The target is the MD-2-related lipid-recognition domain-containing protein from Tenebrioninae.

Target sequence: MKKLLTFLKLVILVQQSFSAFMKNKYVAEVEAFQTCPDHPKPVNPITNIKFVAHNRTHKTLGYDITYNRALDEKVGGAVTVERWGDGGWISIPFIGFQKNICKYMSRHLKSFWVEYYEHMGVEHPERCPIPKGNYSLRNYIFSATEMNLPFWSGRFKFTTKYEDVDTKEVIFCCVQTVKVTEIY

Starting minibinder sequence: SREETFDELWDEYIKESGDPENPIVIQIFNLGYNGKDEDVDAFLASLEGASDEQKELVREAVDVLRELLDE

Modelled complex:
């Protein structure tokens, strides 16, 4: 009881203390997108990756995904982040491994998850599981605001990996480099 | 279970008018559930512009969450 109240007070104070922190405007540009090097085709379901300039400051991303199984409670995942620093890439914890990645994302990064799978053509992106199927992402612009991440300006590398929680079979793996710039 | 406790604590945070999309709070939950001390240190270092007081609040919240998850 007392520890619960202490925790709740602490996280509400954190929310209040960092509120100005999250009011800054940022634009994110994906500079590179690829499948993970250690998970070659045909294991990785991502094909036909394309970048298309939308305007001078934005690029759109497209690719096809074939999920040969649903992203259900047997599918876990993680997103790791590195930020470019003076000595190279520096690891930043982001989303540690979650045993049910669909449940996690649909609860904690819902705006991003729903928008992403809506663009992919998933009929009910707010529901788990994401069904098995063939999906296409077209002319997609990643938004740092939609992810609601505490990033400052910089260059970031995101590695996203989904796997079967029991067998560790890779279901999805990509690496993307994102440049985040503050808007004045 | 740790997973059930995690979900209950998140639901209590929302009941207390917590923002479900606050990225700092989301990371507190992740670091408490999965993170090591090295992960907490790296996250705090990434918060350029945050004061030492702000960083200490985050560290305390992670520590209390770890204790709650281990009960």
């Amino acid at each position: 009881m007392k520890k619960l109240l202490t925790f709740l007070k602490l996280v509400i104070l954190v929310q209040q203390s960092f509120s100005a922190f999250m009011k800054n405007k940022y634009v994110a540009e994906v500079e590179a997108f690829q499948t993970c090097p250690d998970h070659p085709k045909p294991v990785n379901p991502i094909t036909n990756i394309k970048f298309v300039a939308h305007n001078r400051t934005h690029k759109t991303l497209g690719y096809d995904i074939t999920y040969n199984r649903a992203l259900d409670e047997k599918v876990g995942g993680a997103v790791t982040v590195e930020r470019w620093g003076d000595g190279g890439w520096i690891s930043i914890p982001f989303i540690g491994f979650q045993k049910n990645i669909c449940k996690y994302m649909s609860r904690h990064l819902k705006s991003f998850w729903v928008e992403y799978y809506e663009h992919m053509g998933v009929e009910h992106p707010e529901r788990c599981p994401i069904p098995k199927g063939n999906y296409s992402l077209r002319n997609y612009i990643f938004s740092a605001t939609e992810m609601n991440l505490p990033f400052w300006s910089g260059r970031f590398k995101f590695t996203t990996k989904y796997e079967d929680v029991d067998t560790k079979e890779v279901i999805f793996c990509c690496v993307q480099t994102v440049k985040v710039t503050e808007i004045y | 279970s740790r997973e059930e406790t995690f979900d209950e604590l998140w639901d209590e945070y929302i009941k207390e008018s917590g923002d479900p999309e606050n990225p700092i709070v989301i990371q507190i939950f992740n670091l408490g559930y999965n993170g090591k001390d090295e992960d907490v240190d790296a996250f705090l270092a990434s918060l350029e512009g945050a004061s030492d007081e702000q960083k200490e609040l985050v560290r305390e919240a992670v520590d209390v969450l770890r204790e709650l998850l281990d009960e």

All structures and binding outcomes here are computed predictions, not laboratory measurements.

What does Pro23Ile, in the binder's second helix, do to the interaction with the target?

Result: Nothing notable; the predicted interaction holds. Proline rests against the target's Met22, Asn148, Leu149 and Pro150, whereas isoleucine keeps only Pro150. A new backbone hydrogen bond between binder Ser46 and target Trp152 may offset the loss. The starting design is kept.

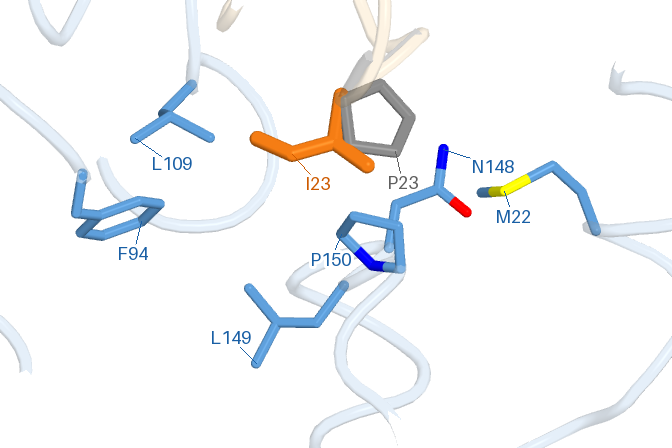
Pro23Ile, with the old side chain gray, the new one orange and target residues, including Met22, Asn148, Leu149 and Pro150, blue. The close-ups each come from a single predicted structure, whose polar contacts are dashed; the text counts only contacts that most of the models share.

If Leu65Met is introduced in the fourth helix, what happens to binding?

Result: Predicted binding stays put. Leucine and methionine both lie against target Phe7, and their similar size and hydrophobicity probably make them interchangeable beside that ring. The change is not adopted.

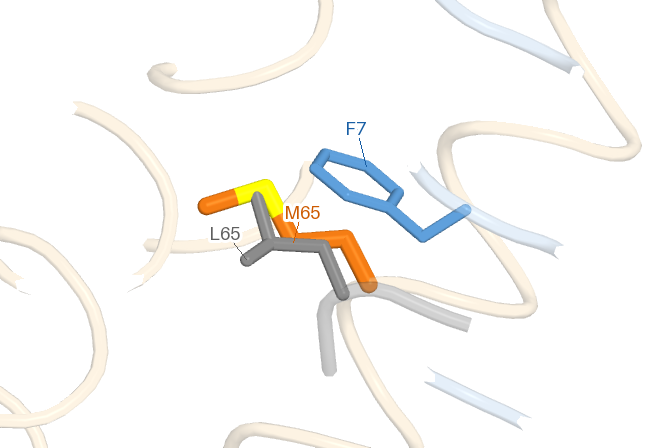
Leu65Met beside target Phe7.

Where does Phe43Tyr/Ala61Ser land relative to the best design so far?

Result: Above it in predicted binding, and both changes are carried forward. In the third helix, the ring at position 43 gains a hydroxyl and switches partners from target Pro150 to Pro93. In the fourth, serine grazes target Phe7, Leu10 and Val11, as alanine does, and also Val14.

Elsewhere, binder Trp10 gains a hydrogen bond to target His108, and the side chain of binder Asp19 replaces Tyr13 in bonding to target Gln15. Since the changes come together, neither can take the credit alone.

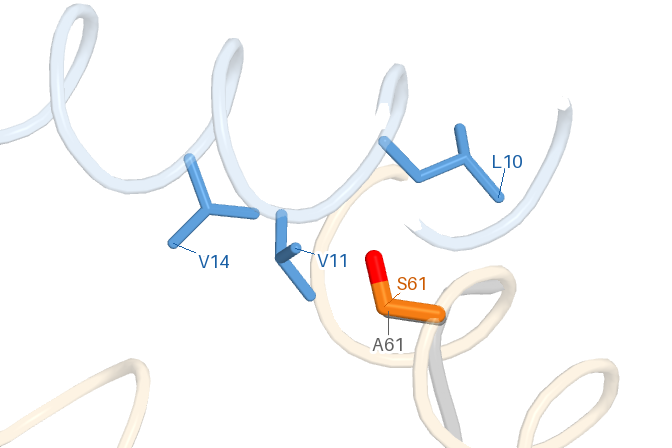
Ala61Ser with target Leu10, Val11 and Val14.

What would you expect from applying Asp39Tyr/Leu57Val?

Result: Expect weaker binding, so the pair is dropped. Position 39, in the third helix, still touches target Pro93, and position 57, in the fourth, still meets target Leu13 and Val14. However, binder Gln54 loses a hydrogen bond to target Ser17, and binder Val64 leaves target Leu10. The shorter valine may seat its helix less well, but losing the aspartate could matter as much.

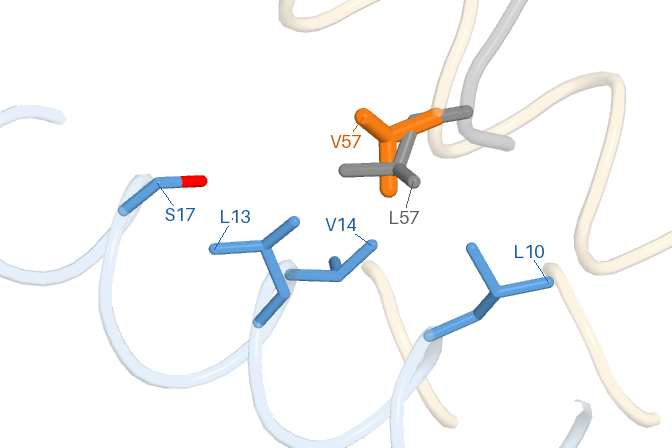
Leu57Val among target Leu10, Leu13, Val14 and Ser17.

With Asp7Leu/Ser61Ala, is binding tightened or loosened?

Result: Loosened, by the look of the prediction, and neither change is kept. Asp7, in the binder's first helix, forms salt bridges with target Lys103 and Arg107, while leucine finds no lasting partner. The restored Ala61 touches target Leu10. Removing an acid from beside a basic patch is a plausible cost, though it cannot be separated from the reversal at position 61.

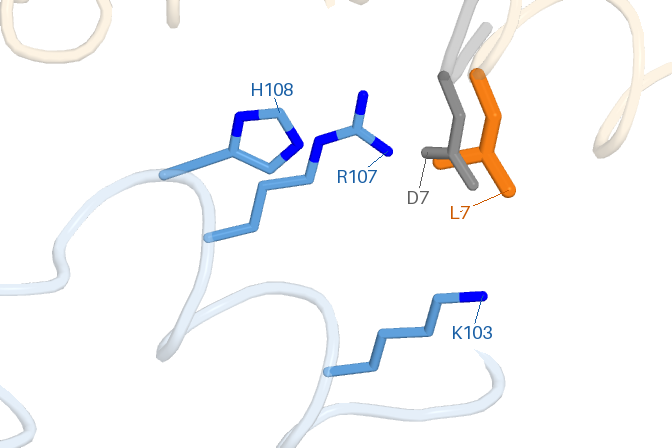
Asp7Leu near target Lys103, Arg107 and His108.

What is your verdict on Tyr33Gly: tighter, looser or the same?

Result: About the same, as modelled. Tyrosine, at the end of the second helix, leans on target Gln98, and glycine has no side chain to replace it. That contact appears dispensable, but removing it brings no advantage, so tyrosine stays.

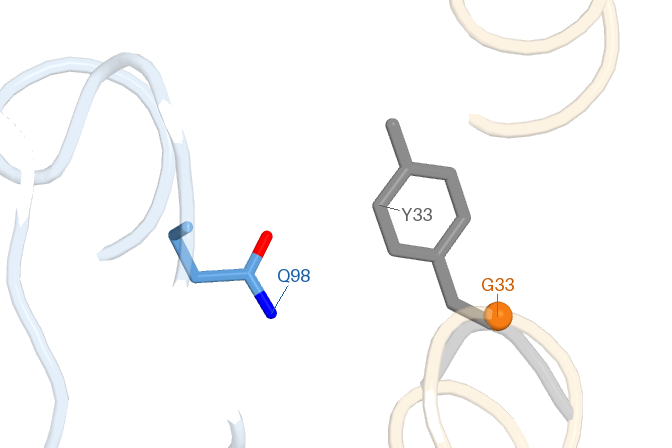
Tyr33Gly beside target Gln98.

What does Phe29Asn/Ala50Gln do to the interaction?

Result: Little; the computed interaction holds, and the pair is set aside. In the second helix, Phe29 sits against target Phe7, which the smaller, polar asparagine only brushes. Loop position 50 touches target Phe18 as either alanine or glutamine. Other binder residues also cover target Phe7, which may explain why the lost ring is tolerated.

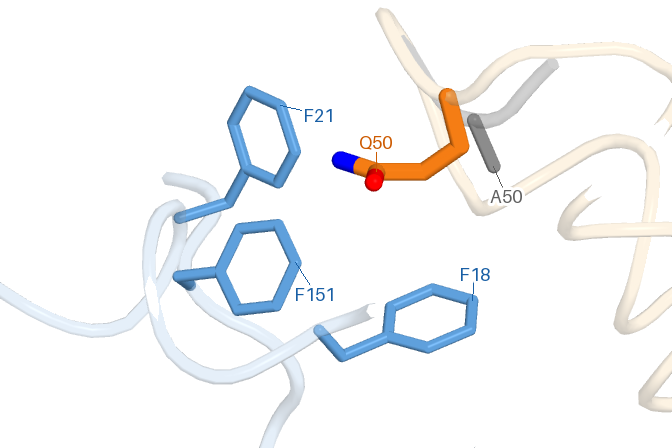
Ala50Gln with target Phe18, Phe21 and Phe151.

Suppose Asp11Leu/Ile28Arg is introduced: what happens to binding?

Result: Predicted binding decreases sharply, and the variant is discarded. It cannot be placed reliably on the target, so its contacts are unknown. Beforehand, Asp11 in the first helix forms a salt bridge with target Arg107, and Ile28 in the second nestles against target Val11 and Val14. Leucine cannot make that bridge, and arginine would bring a bulky, charged group to a hydrophobic surface. Either or both could be responsible.

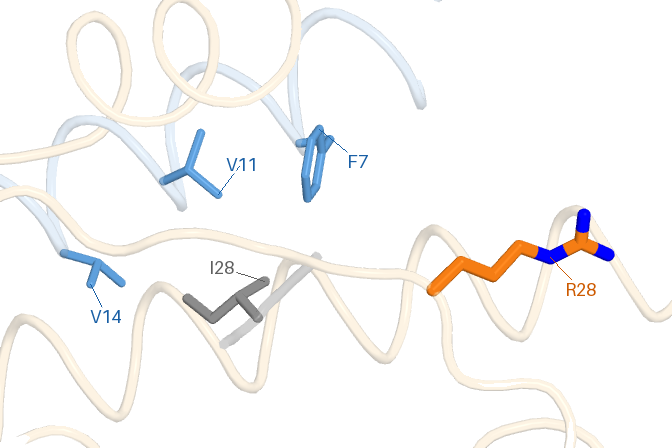
Ile28Arg, overlaid on the earlier design's pose, with target Phe7, Val11 and Val14.

Where does Val58Ala stand against the best design so far?

Result: Below it in predicted binding, so valine is retained. From the fourth helix, valine reaches target Val14 and Phe18, whereas alanine merely skims Val14. Binder Ile28 also loses touch with target Val11. Alanine is probably too small to fill this hydrophobic part of the interface.

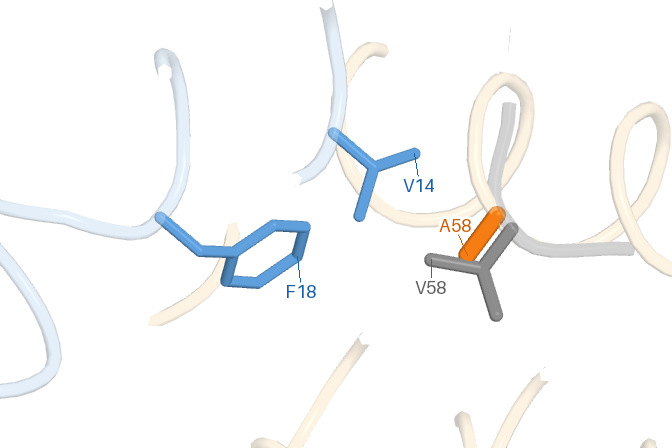
Val58Ala facing target Val14 and Phe18.

What would you expect if Asp39Ser were applied?

Result: Expect weaker binding; the change is not kept. Serine touches target Pro93 just as aspartate does, so the local contact does not explain the decline. Farther away, the binder's contacts with target Gln15 rearrange, but a similar shift accompanies the neutral Tyr33Gly.

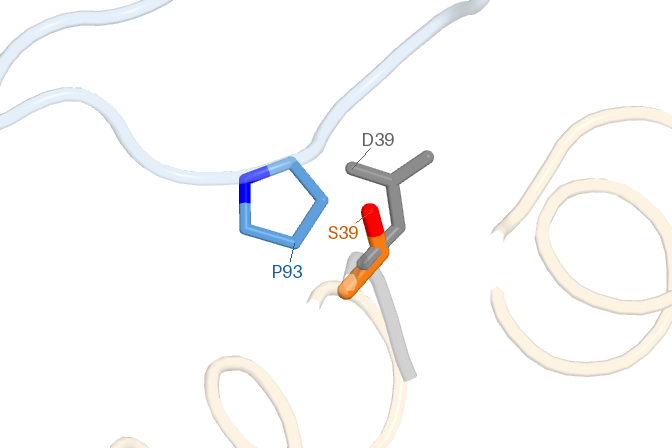
Asp39Ser beside target Pro93.

Does Asp39Leu tighten or loosen binding?

Result: It loosens predicted binding, and aspartate stays. Leucine also keeps the contact with target Pro93. Small, polar serine and hydrophobic leucine both fall short, as does the earlier pair containing tyrosine. All remove a negative charge, which suggests that the charge matters, although no salt bridge to the target appears here.

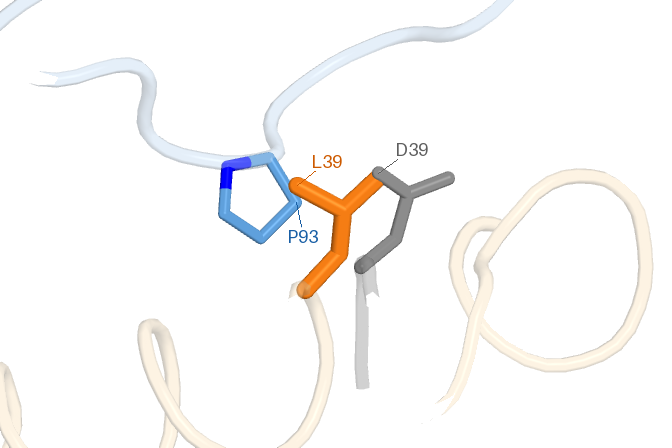
Asp39Leu next to target Pro93.

How would you call Phe6Arg: tighter, looser or the same?

Result: Much tighter in the prediction, making this the best design so far. Phenylalanine, in the first helix, lies against target Tyr104 and His108. Arginine preserves those contacts and adds a hydrogen bond to target Gln98. It likely suits the site because its long stem can lie along the rings while its tip reaches a polar partner.

Nearby, binder Asp7 gains a hydrogen bond to target His108, and binder Trp10 moves its own from His108 to the backbone of target Arg107.

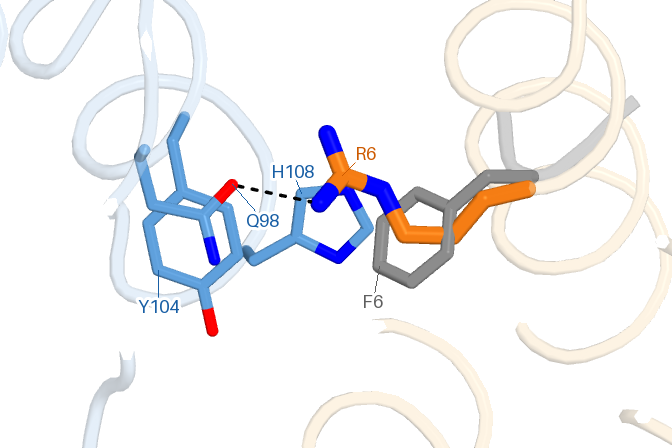
Phe6Arg with target Gln98, Tyr104 and His108.

What effect does Asp7Asn have on the interaction?

Result: It loosens the modelled interaction and is dropped. Both side chains rest against target Arg107 and hydrogen-bond to target His108. Asparagine has nearly the same shape but no charge, so weaker attraction to this basic patch is a reasonable inference, consistent with the variant containing Asp7Leu. Binder Gln27 also loses its hydrogen bond to the backbone of target Phe94.

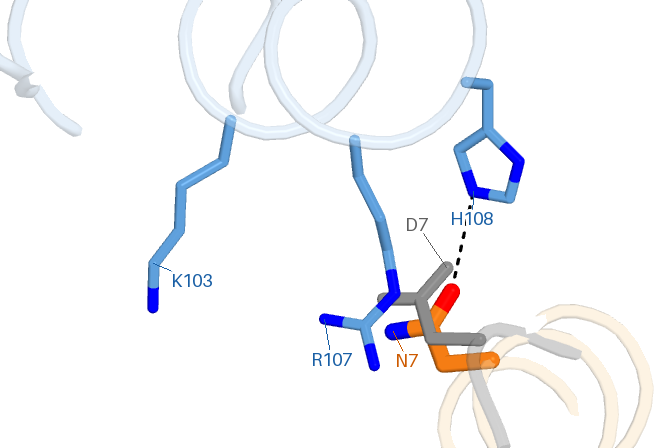
Asp7Asn near target Lys103, Arg107 and His108.

If the loop changes Asp19Asn/Asn34Gln are introduced, what happens to binding?

Result: Predicted binding stays about level, and neither is adopted. Position 19 gives up its contact with target Gln15, including the hydrogen bond. At position 34, the longer glutamine keeps asparagine's hydrogen bond to the backbone of target Phe97 and adds bonds to the target's Gly96 backbone and to Gln98. The gains and losses may cancel.

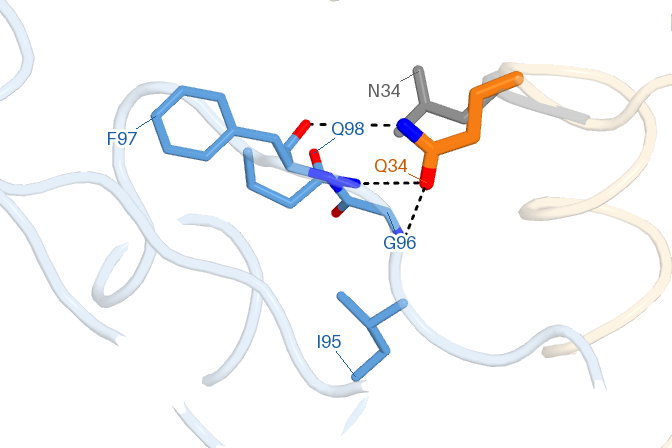
Asn34Gln along target Ile95, Gly96, Phe97 and Gln98.

Where does Arg6Ala/Glu16Lys land relative to the best design so far?

Result: Below it, by prediction, so the pair is left behind. Alanine loses arginine's hold on target Gln98, Tyr104 and His108, and the neighboring hydrogen bonds from binder Asp7 and Trp10 disappear. Farther along the first helix, Lys16 settles against target Leu8 and Ile12, which glutamate only grazes. Given the Phe6Arg result, losing arginine is the likelier cause, but Glu16Lys is not tested alone.

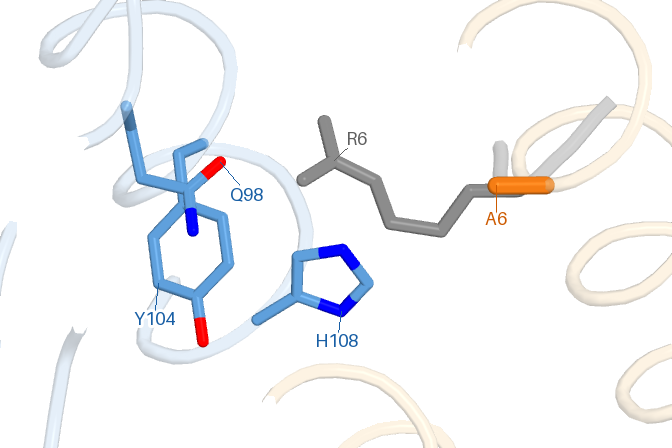
Arg6Ala with target Gln98, Tyr104 and His108.

What would you expect from Glu21Lys, in the loop between the first and second helices?

Result: Expect stronger binding; the change is kept. Glutamate hydrogen-bonds to target Ser111, whereas lysine forms a salt bridge with target Glu146. Reversing the charge plausibly turns repulsion from that acid into attraction. The binder's first helix also gains contacts with target Leu4, Ile12 and Gln15.

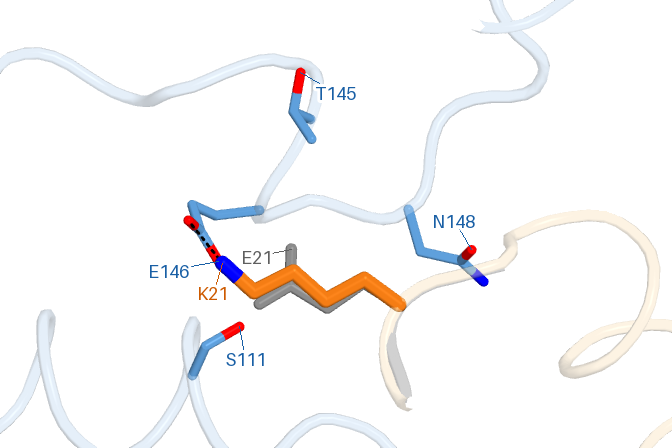
Glu21Lys with target Ser111, Thr145, Glu146 and Asn148.

The best design overall carries Phe6Arg/Glu21Lys/Phe43Tyr/Ala61Ser. It is predicted to bind far better than the starting design, and its interface is modelled with confidence.

Final sequence: SREETRDELWDEYIKESGDPKNPIVIQIFNLGYNGKDEDVDAYLASLEGASDEQKELVRESVDVLRELLDE

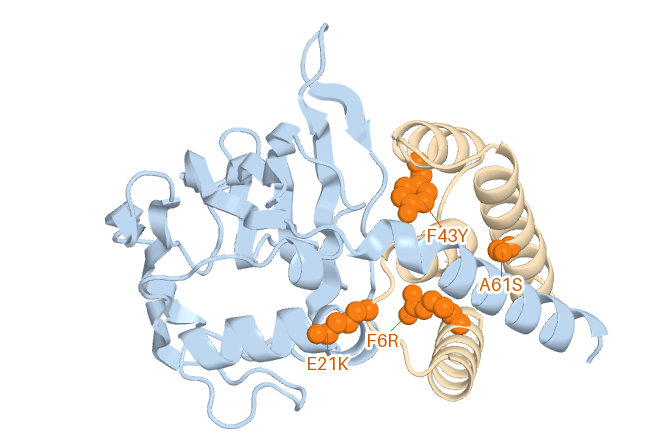
The whole final complex, with the target pale blue, the binder pale orange and side chains that differ from the start as orange spheres.

For this target, the predictions favor a hydrophobic face combined with well-placed charges. Binder Ile24, Ile28, Leu57, Val58, Val64 and Leu68 cover the target's helical surface around Phe7, Leu10, Val11, Val14 and Phe18, and binder position 58 does better with valine's bulk than with alanine.

Among the binder's polar positions, they favor arginine at 6 to span target Gln98, Tyr104 and His108, and lysine at 21 to pair with target Glu146. Aspartate is preferred at 7, beside target Arg107, and at 39, for reasons the contacts leave unclear. Binder Tyr43 and Ser61 are supported as a pair, while positions 23, 33 and 65 tolerate the changes tried.

The predictions argue against shrinking binder Val58 or neutralizing Asp7 or Asp39. On the less certain evidence of paired changes, they also discourage trimming Arg6, removing the Asp11 salt bridge or putting a charge at hydrophobic position 28.